# Designing a nanobody against a Motiliproteus dehydrogenase

The target is a dehydrogenase from Motiliproteus, possibly a single domain of it: MSQTPAIRTQLLQLFQQSVQALKATGSDEAVEIIEQRFEQVFDAIDQEQEYKHLAQDVLSSLITMHPNLTPMIPRQLLWQLGGSCLHFLSDEEIDQFSREEELH

The starting nanobody, numbered sequentially rather than by an antibody scheme, is: QVQLQESGGGLVQPGGSLRLSCAASGTDFSMTPMGWYRQAPGKERELVASISVSGTTKYAESVEGRFTISRDNVKNTLYLQMNSLKPEDTAMYYCRDRFENSWGQGTQVTVSS

Folding the sequences together gives this model.
């Protein structure tokens, strides 16, 4: 089973939620920046290119620059993207996701 | 379940104008970047103009100064005003929800003397 369609859907939902939150504060500049970053990821996915590295960078940047948006990020998404995203998961969360993958 | 429907194409003489419309449903139109693309026979589909969520526009060099993209978030409609049309603008024009990667069926623009 391919993870990419589910990852793409979660990334799009995260983008829309982030834009809604940022527009409520009147930050058009921040919206433009995150739009450009998500565009790179969607282009890579749609062109069937490696995208996880780009997505990891987008999520890390989002957490760093807009920490109030962190609760919007699904924990499963951080796990599925891997790499630098795993730094945002607790050891308990990593253990839980690892066990769930073995069962499926 | 994004649905996009283009309209406004037709036959026009060089130097003429047309206004394309794209009605969108099944998406949060105000939260999505949109674009117009075109494809002439035997050519690859190319970006003509795009508009970001915050309203920033970009244009292909070949249409800059002649085409204007705009959006109406109340009517959920994307527009393309095409002025000073040239035979090279002849193509099928498509509306696209850029992040949903959804396309309309297209509307034909033919510029011919």
């Amino acid at each position: 089973m391919s993870q990419t369609p589910a990852i793409r859907t979660q990334l799009l939902q995260l983008f829309q939620q982030s834009v809604q939150a940022l527009k409520a504060t009147g930050s058009d500049e921040a919206v433009e920046i995150i739009e450009q970053r998500f565009e790179q990821v969607f282009d890579a996915i749609d062109q069937e290119q490696e995208y996880k590295h780009l997505a990891q960078d987008v999520l890390s940047s989002l957490i760093t620059m807009h920490p109030n948006l962190t609760p919007m990020i699904p924990r499963q998404l951080l796990w599925q993207l891997g790499g630098s995203c795993l730094h945002f998961l607790s050891d308990e969360e990593i253990d839980q996701f690892s066990r769930e993958e073995e069962l499926h | 379940q994004v649905q996009l429907q283009e309209s406004g194409g037709g036959l026009v003489q060089p130097g003429g104008s047309l206004r394309l419309s794209c009605a969108a449903s099944g998406t949060d139109f105000s939260m999505t970047p949109m674009g117009w693309y075109r494809q002439a026979p035997g050519k690859e589909r190319e970006l003509v103009a795009s508009i970001s969520v915050s309203g920033t526009t970009k244009y292909a060099e070949s249409v800059e100064g002649r085409f204007t993209i705009s959006r109406d978030n109340v009517k959920n409609t994307l527009y393309l005003q095409m002025n000073s049309l040239k035979p090279e603008d002849t193509a099928m024009y498509y509306c696209r929800d850029r992040f949903e990667n959804s396309w309309g069926q297209g509307t034909q623009v033919t510029v011919s003397s």

Every structure and every effect on binding described here is computed rather than measured.

## Round 1: F99Y

How would F99Y, in CDR3, change the interaction with the target? It is predicted to weaken it. The binder's Phe99 packs against the target's Leu12, Phe15, Glu35, Phe38, Glu39 and Phe42, and its backbone hydrogen-bonds to Arg8. Tyrosine keeps that bond but loses Glu35, Phe38 and Glu39, suggesting that its hydroxyl fits poorly in this largely hydrophobic site.

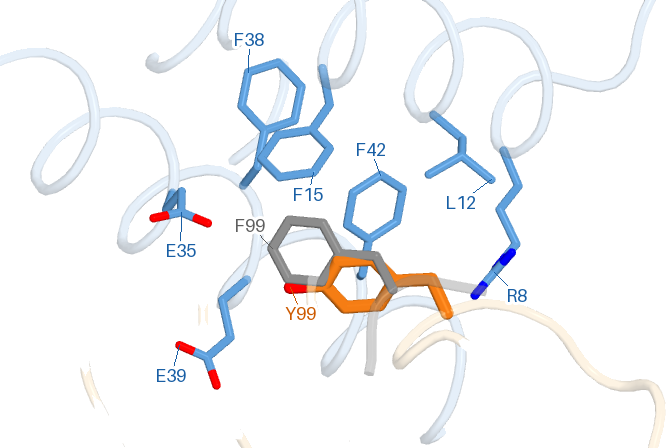
F99Y beside the target's Phe15, Phe38 and Phe42, with the old side chain gray, the new one orange and target residues blue. In every panel, a dashed line is a polar contact in that particular model; some don't hold up in repeat predictions, and the text doesn't count them.

## Round 2: S54F and F99Y

Are S54F and F99Y together expected to enhance or reduce affinity? They are expected to reduce it sharply, and no reliable binding pose emerges. In CDR2, Ser54 normally rests against the target's Asp28 and Glu32, hydrogen-bonding to the latter. Phenylalanine cannot make that bond and probably compounds the cost of F99Y.

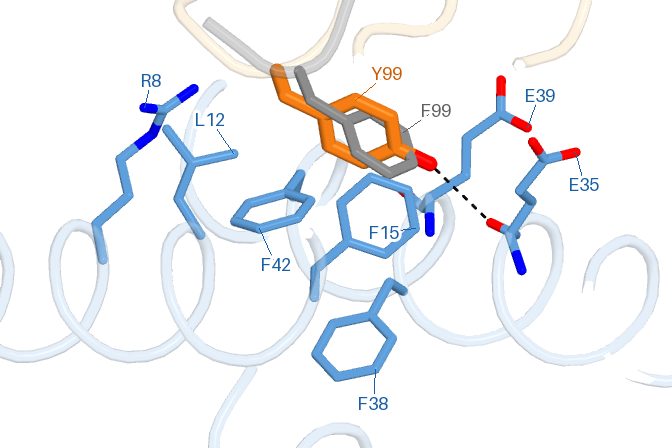
F99Y in round 2, with the target's Leu12, Phe15, Phe38 and Phe42.

## Round 3: S52G and N101Y

Would swapping in the S52G and N101Y variant improve our hit? No, it is a large predicted setback. Glycine removes the hydrogen bond from CDR2's Ser52 to the target's Glu32. In CDR3, Tyr101 lies against the target's Arg8, whereas Asn101 lay against Asp46. The binder's Arg96 also nears Arg8, a possible repulsion. Either substitution could be responsible.

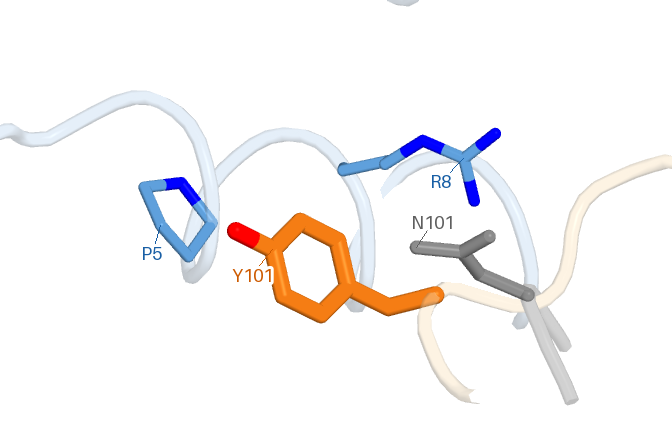
N101Y near the target's Pro5 and Arg8, with the old binder overlaid on the new pose.

## Round 4: S30F

Can S30F be regarded as beneficial for engaging the target? No, it is predicted to be inconsequential. Serine and phenylalanine at this CDR1 position both only graze the target's Lys23, so the ring seems to find little to bury itself against.

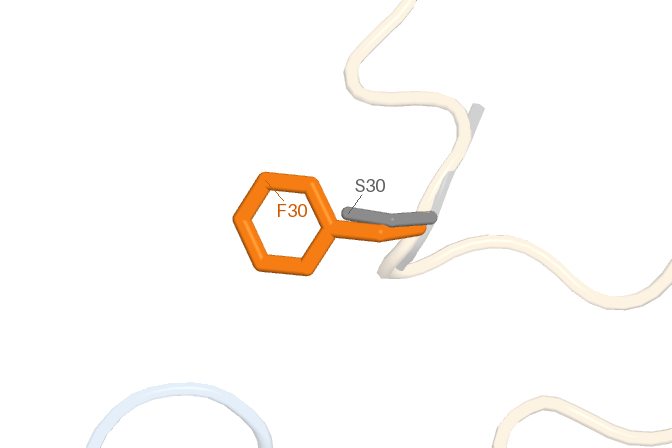
S30F, with no target residue close enough to be drawn.

## Round 5: V53W

Should V53W be avoided? Yes, predicted binding drops steeply. Val53, in CDR2, packs against the target's Val31 while its backbone hydrogen-bonds to Glu35. The tryptophan variant cannot be placed with confidence, perhaps because this spot suits only a compact hydrophobic group.

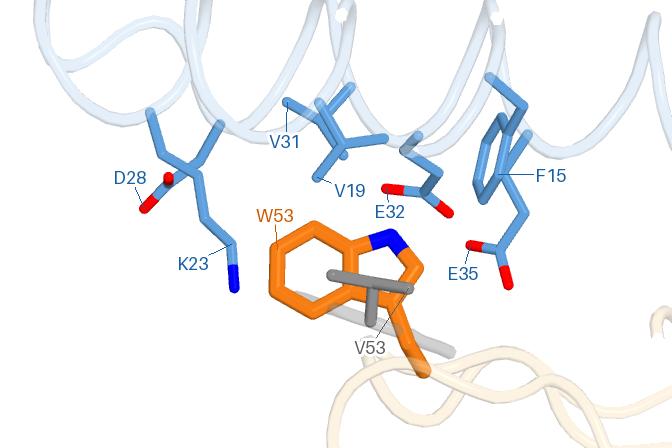
V53W amid the target's Phe15, Val19, Val31 and Glu35.

## Round 6: T56F and F99H

Do T56F and F99H make the binder less effective? Yes, far less in the prediction, which settles on no dependable pose. CDR2's Thr56 gives up the hydroxyl that bonds to the target's Glu32, while position 99 gets a smaller, more polar ring. Both are plausible costs, and this round cannot separate them.

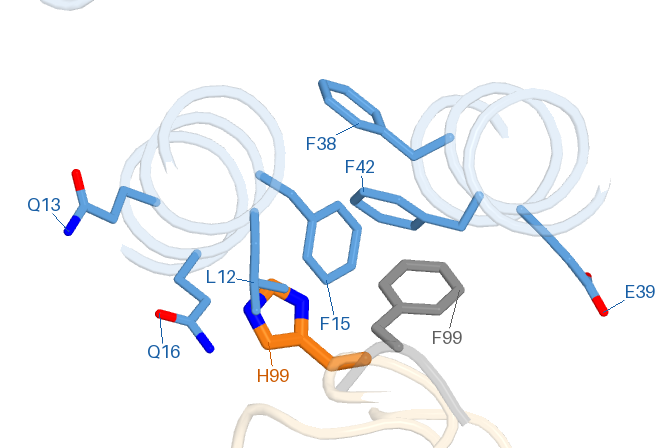
F99H near the target's Phe15, Phe38 and Phe42, with the variant overlaid on the earlier design's pose.

## Round 7: S54H

What would S54H do to the interaction? It would weaken it, according to the model. Histidine still touches the target's Glu32 but loses serine's hydrogen bond to it and the contact with Asp28, apparently without making up for them elsewhere.

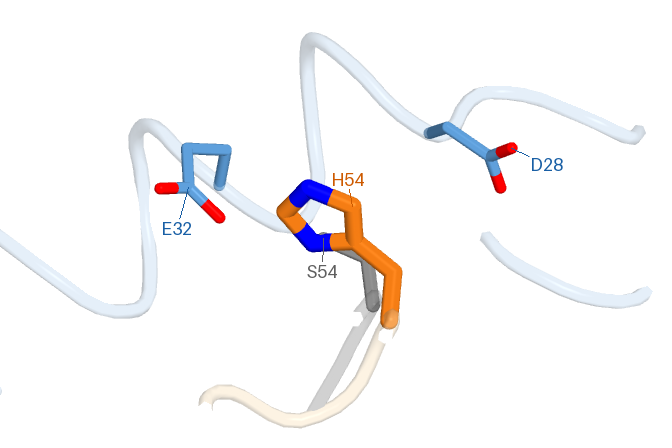
S54H beside the target's Asp28 and Glu32.

## Round 8: E100M

Is E100M expected to raise or lower affinity? It is expected to do neither. At this CDR3 position, methionine leans on the target's Leu12 just as glutamate does. Making that contact more hydrophobic brings no evident reward.

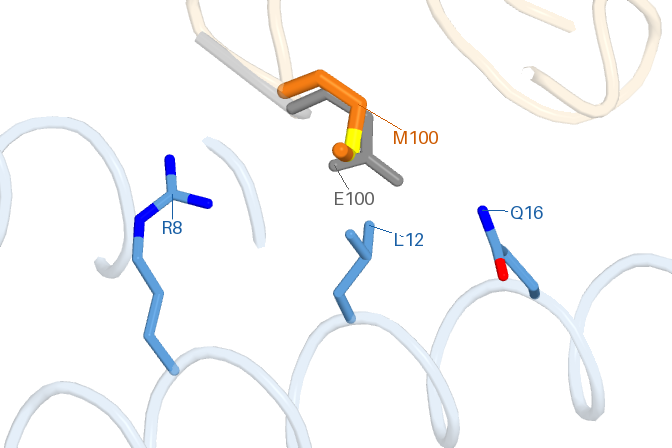
E100M with the target's Arg8, Leu12 and Gln16.

## Round 9: P33R and E100M

Would the variant with P33R and E100M be an improvement? No, it is a predicted setback. Pro33, in CDR1, packs against the target's Glu35, and arginine instead forms salt bridges with Glu35 and Glu39. However, the binder's Phe99 loses the target's Phe38, and Met100 only brushes Leu12. Since E100M alone is neutral, arginine is the likelier cause, perhaps disturbing packing that matters more than its salt bridges.

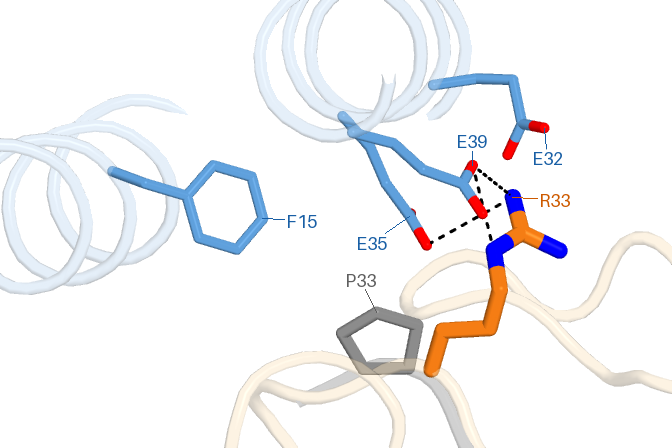
P33R with the target's Phe15, Glu32, Glu35 and Glu39.

## Round 10: R96Q and F99Y

Are R96Q and F99Y beneficial for engagement? No, they are predicted to be strongly detrimental. Tyr99 sheds the same contacts as in round 1. CDR3's Arg96 just reaches the target's Asp46, while glutamine makes no lasting contact. The drop exceeds that of F99Y alone, so the arginine may help through its charge or by supporting the loop.

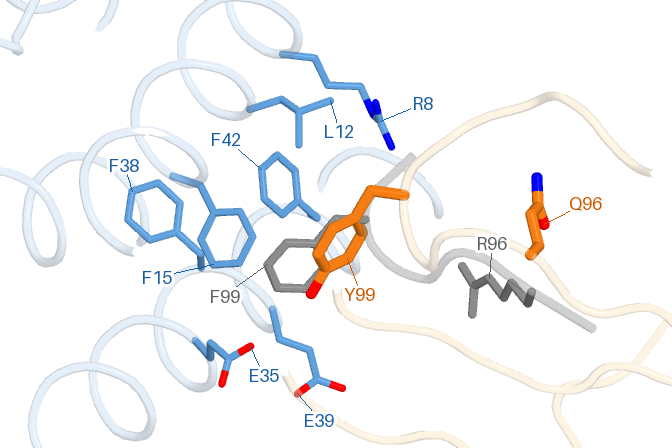
F99Y and R96Q, with target residues including Arg8, Phe15, Phe38 and Phe42.

## Round 11: M31A

Is M31A a substitution to avoid? No, it boosts predicted binding. In CDR1, Met31 lies against the target's Val19, Gln20 and Lys23, and alanine trades Lys23 for Gln16. The binder's Asp28 and Ser30 gain hydrogen bonds to the target's Gln20, suggesting that the smaller side chain lets the loop settle closer to the helix. This becomes the best design so far, and later rounds carry M31A.

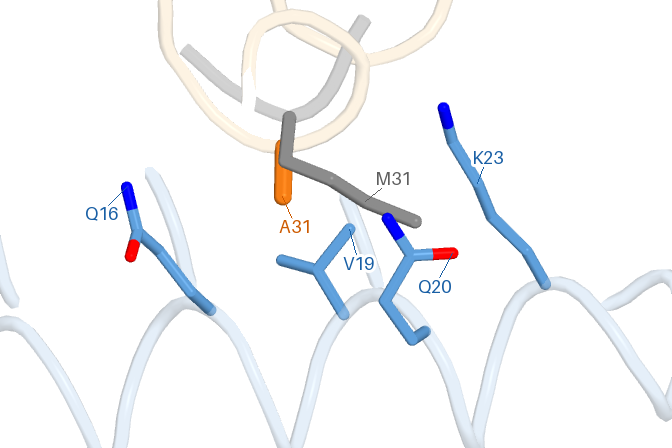
M31A against the target's Gln16, Val19, Gln20 and Lys23.

## Round 12: S54L

Does S54L leave the binder less effective? No, it is modelled as about equally effective. Leucine keeps contact with the target's Asp28 and Glu32 and adds Lys23 and Val31, but the hydrogen bonds from binder positions 52, 54 and 56 to Glu32 disappear. The extra packing, which histidine did not achieve, seems to offset that loss. Ser54 stays.

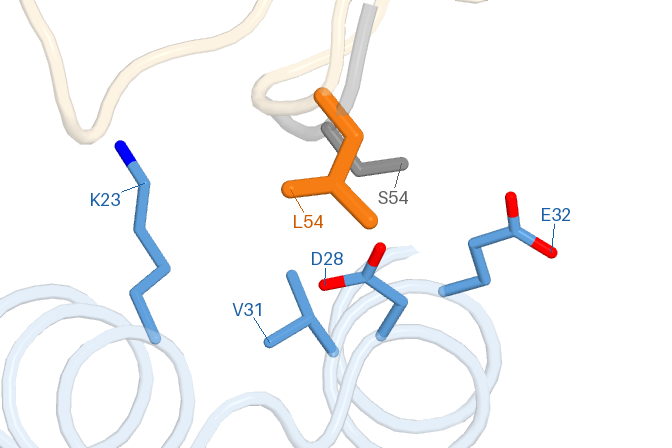
S54L among the target's Lys23, Asp28, Val31 and Glu32.

## Round 13: S52T

How would S52T affect the interaction? It likely wouldn't change it, the prediction says. Threonine preserves serine's hydrogen bond to the target's Glu32 and adds packing against Glu32 and Glu35. Either small hydroxyl side chain appears to serve, and Ser52 is kept.

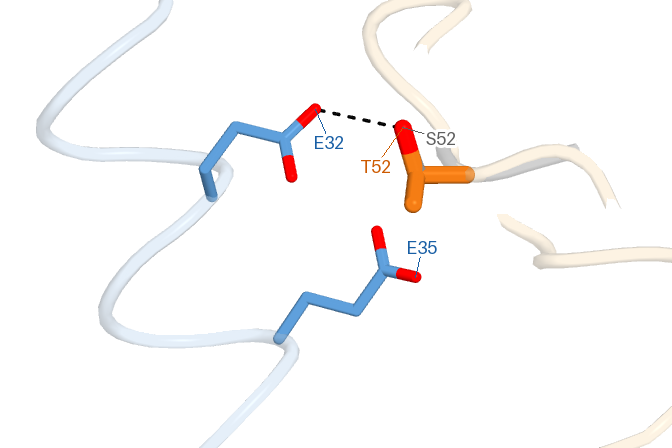
S52T beside the target's Glu32 and Glu35.

## Round 14: D28S and R98K

Should we expect D28S and R98K to enhance affinity or reduce it? The expectation is neither. In CDR3, lysine maintains Arg98's salt bridge with the target's Glu39. In CDR1, Ser28 touches the target's Gln16, while the hydrogen bonds from binder positions 28 and 30 to Gln20 vanish, hinting that they are dispensable. Neither substitution is kept.

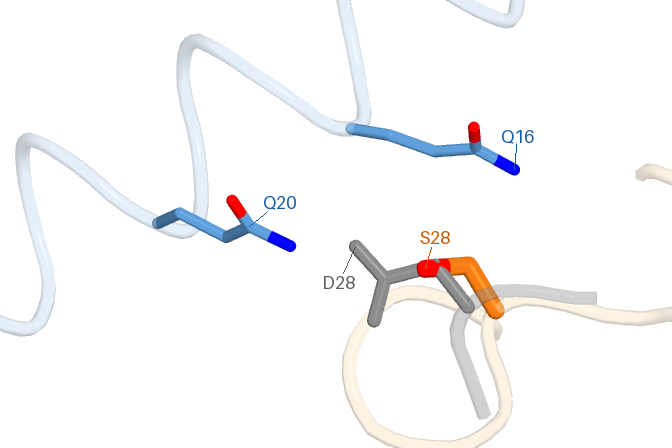
The binder's D28S near the target's Gln16 and Gln20.

## Round 15: V53E and S54A

Would replacing the best design so far with the V53E and S54A variant help? No, it is a major predicted setback, with no trustworthy pose. The binder's Val53 now nestles against the target's Phe15, Val19 and Val31, so glutamate would bring a charge to a hydrophobic patch bordered by acids. Alanine also removes Ser54's bond to the target's Glu32, so the blame may be shared.

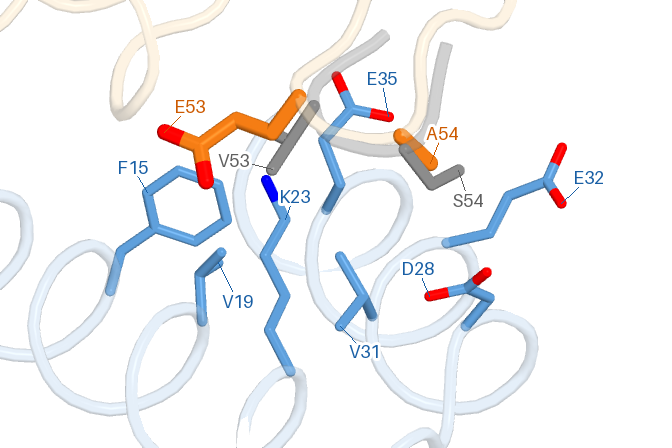
V53E and S54A with target residues including Phe15, Val19, Val31 and Glu32.

## Round 16: E100D

Can E100D be considered beneficial? No, it is detrimental in the prediction. The shorter aspartate loses glutamate's packing on the target's Leu12 and only skims Arg8. It may hold its charge awkwardly close to the loop, though the contacts do not establish a cause.

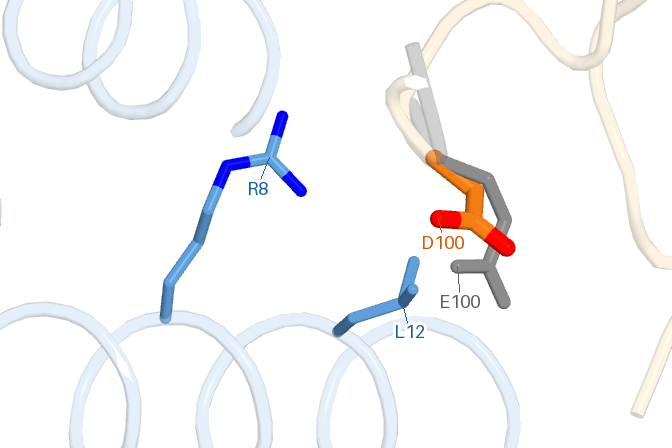
E100D near the target's Arg8 and Leu12.

## Round 17: F99W

Should we steer clear of F99W? Yes, computed binding falls sharply. Tryptophan retains phenylalanine's backbone bond to the target's Arg8 but loses Glu35 and Phe38, as tyrosine did. The site appears closely matched to a plain phenyl ring.

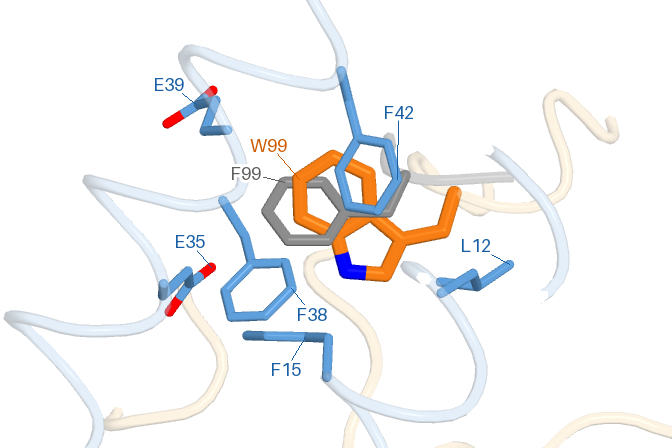
F99W among target residues including Leu12, Phe15, Phe38 and Phe42.

## Round 18: E100A

Does E100A render the binder less effective? No, it is predicted to be more effective. Alanine makes only glancing contact with the target's Arg8 and Leu12, and the binder's Phe99 also lets go of Leu12. However, the binder's Thr27 and Thr32 gain hydrogen bonds to the target's Gln16, and Pro33 meets Phe15. Given the results with methionine and aspartate, being both small and uncharged may be what lets the loops reseat. E100A joins M31A in the best design so far.

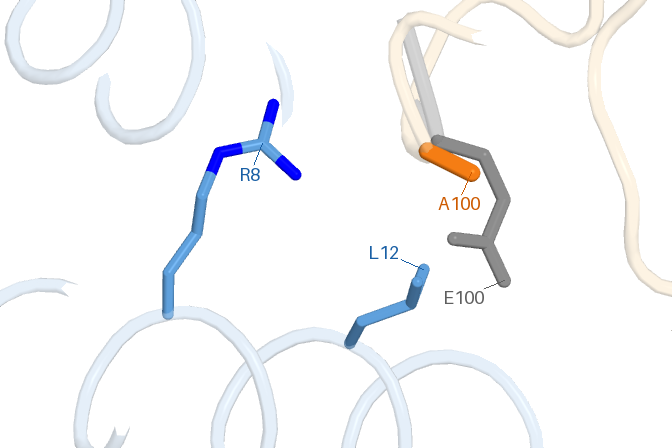
E100A near the target's Arg8 and Leu12.

## Round 19: D28I and T32S

How would D28I and T32S, both in CDR1, change the interaction? They are predicted to strengthen it. Ile28 packs against the target's Gln16 and Gln20 in place of aspartate's hydrogen bond to Gln20, while Ser32 keeps threonine's bond to Gln16. The binder's Ser30 and Ala31 lose contact with Gln20. Isoleucine's nonpolar surface may suit the glutamines' carbon stems, but neither substitution is tested alone. Both are kept.

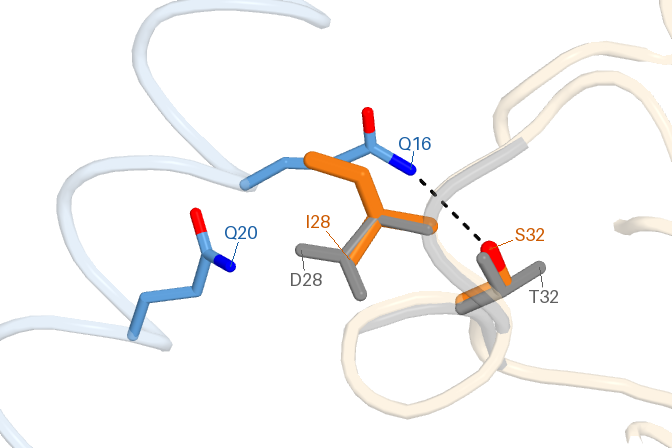
The binder's D28I and T32S with the target's Gln16 and Gln20.

## What this target wants

The best design overall carries D28I, M31A, T32S and E100A. It has a confidently modelled interface and is predicted to bind far better than the starting nanobody.

Its sequence is: QVQLQESGGGLVQPGGSLRLSCAASGTIFSASPMGWYRQAPGKERELVASISVSGTTKYAESVEGRFTISRDNVKNTLYLQMNSLKPEDTAMYYCRDRFANSWGQGTQVTVSS

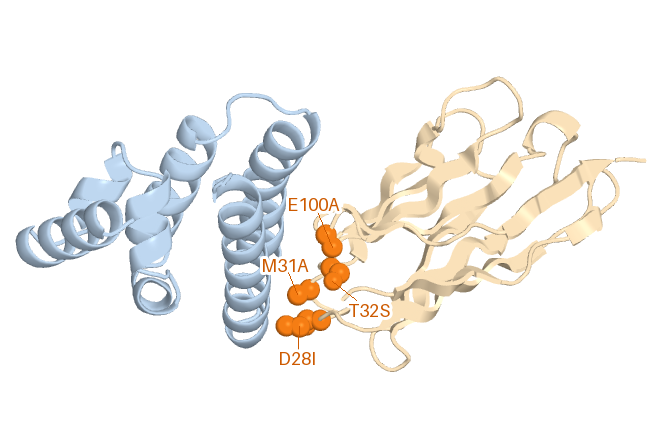
The final complex, with the target pale blue, the binder pale orange and side chains that differ from the start as orange spheres.

The predictions favor an interface anchored by the binder's Phe99, seated against the target's Phe15, Phe38 and Phe42, and by a compact hydrophobic residue at 53, facing Phe15, Val19 and Val31. Along the acidic edge, they support small hydroxyl side chains at binder positions 52, 54 and 56 for the target's Glu32, although leucine is tolerated at 54. Arginine, or apparently lysine, at 98 pairs with the target's Glu39.

The predicted gains come from around these anchors: alanine at binder positions 31 and 100, and Ile28 together with Ser32. These leave CDR1 packing and hydrogen-bonding along the target's Gln16, Val19 and Gln20.

The predictions argue against tyrosine or tryptophan at 99, tryptophan and probably glutamate at 53, aromatic rings at 54 and aspartate at 100. They also suggest leaving the binder's Pro33 and Arg96 in place. On this helical surface, they favor a close fit over added bulk or extra salt bridges.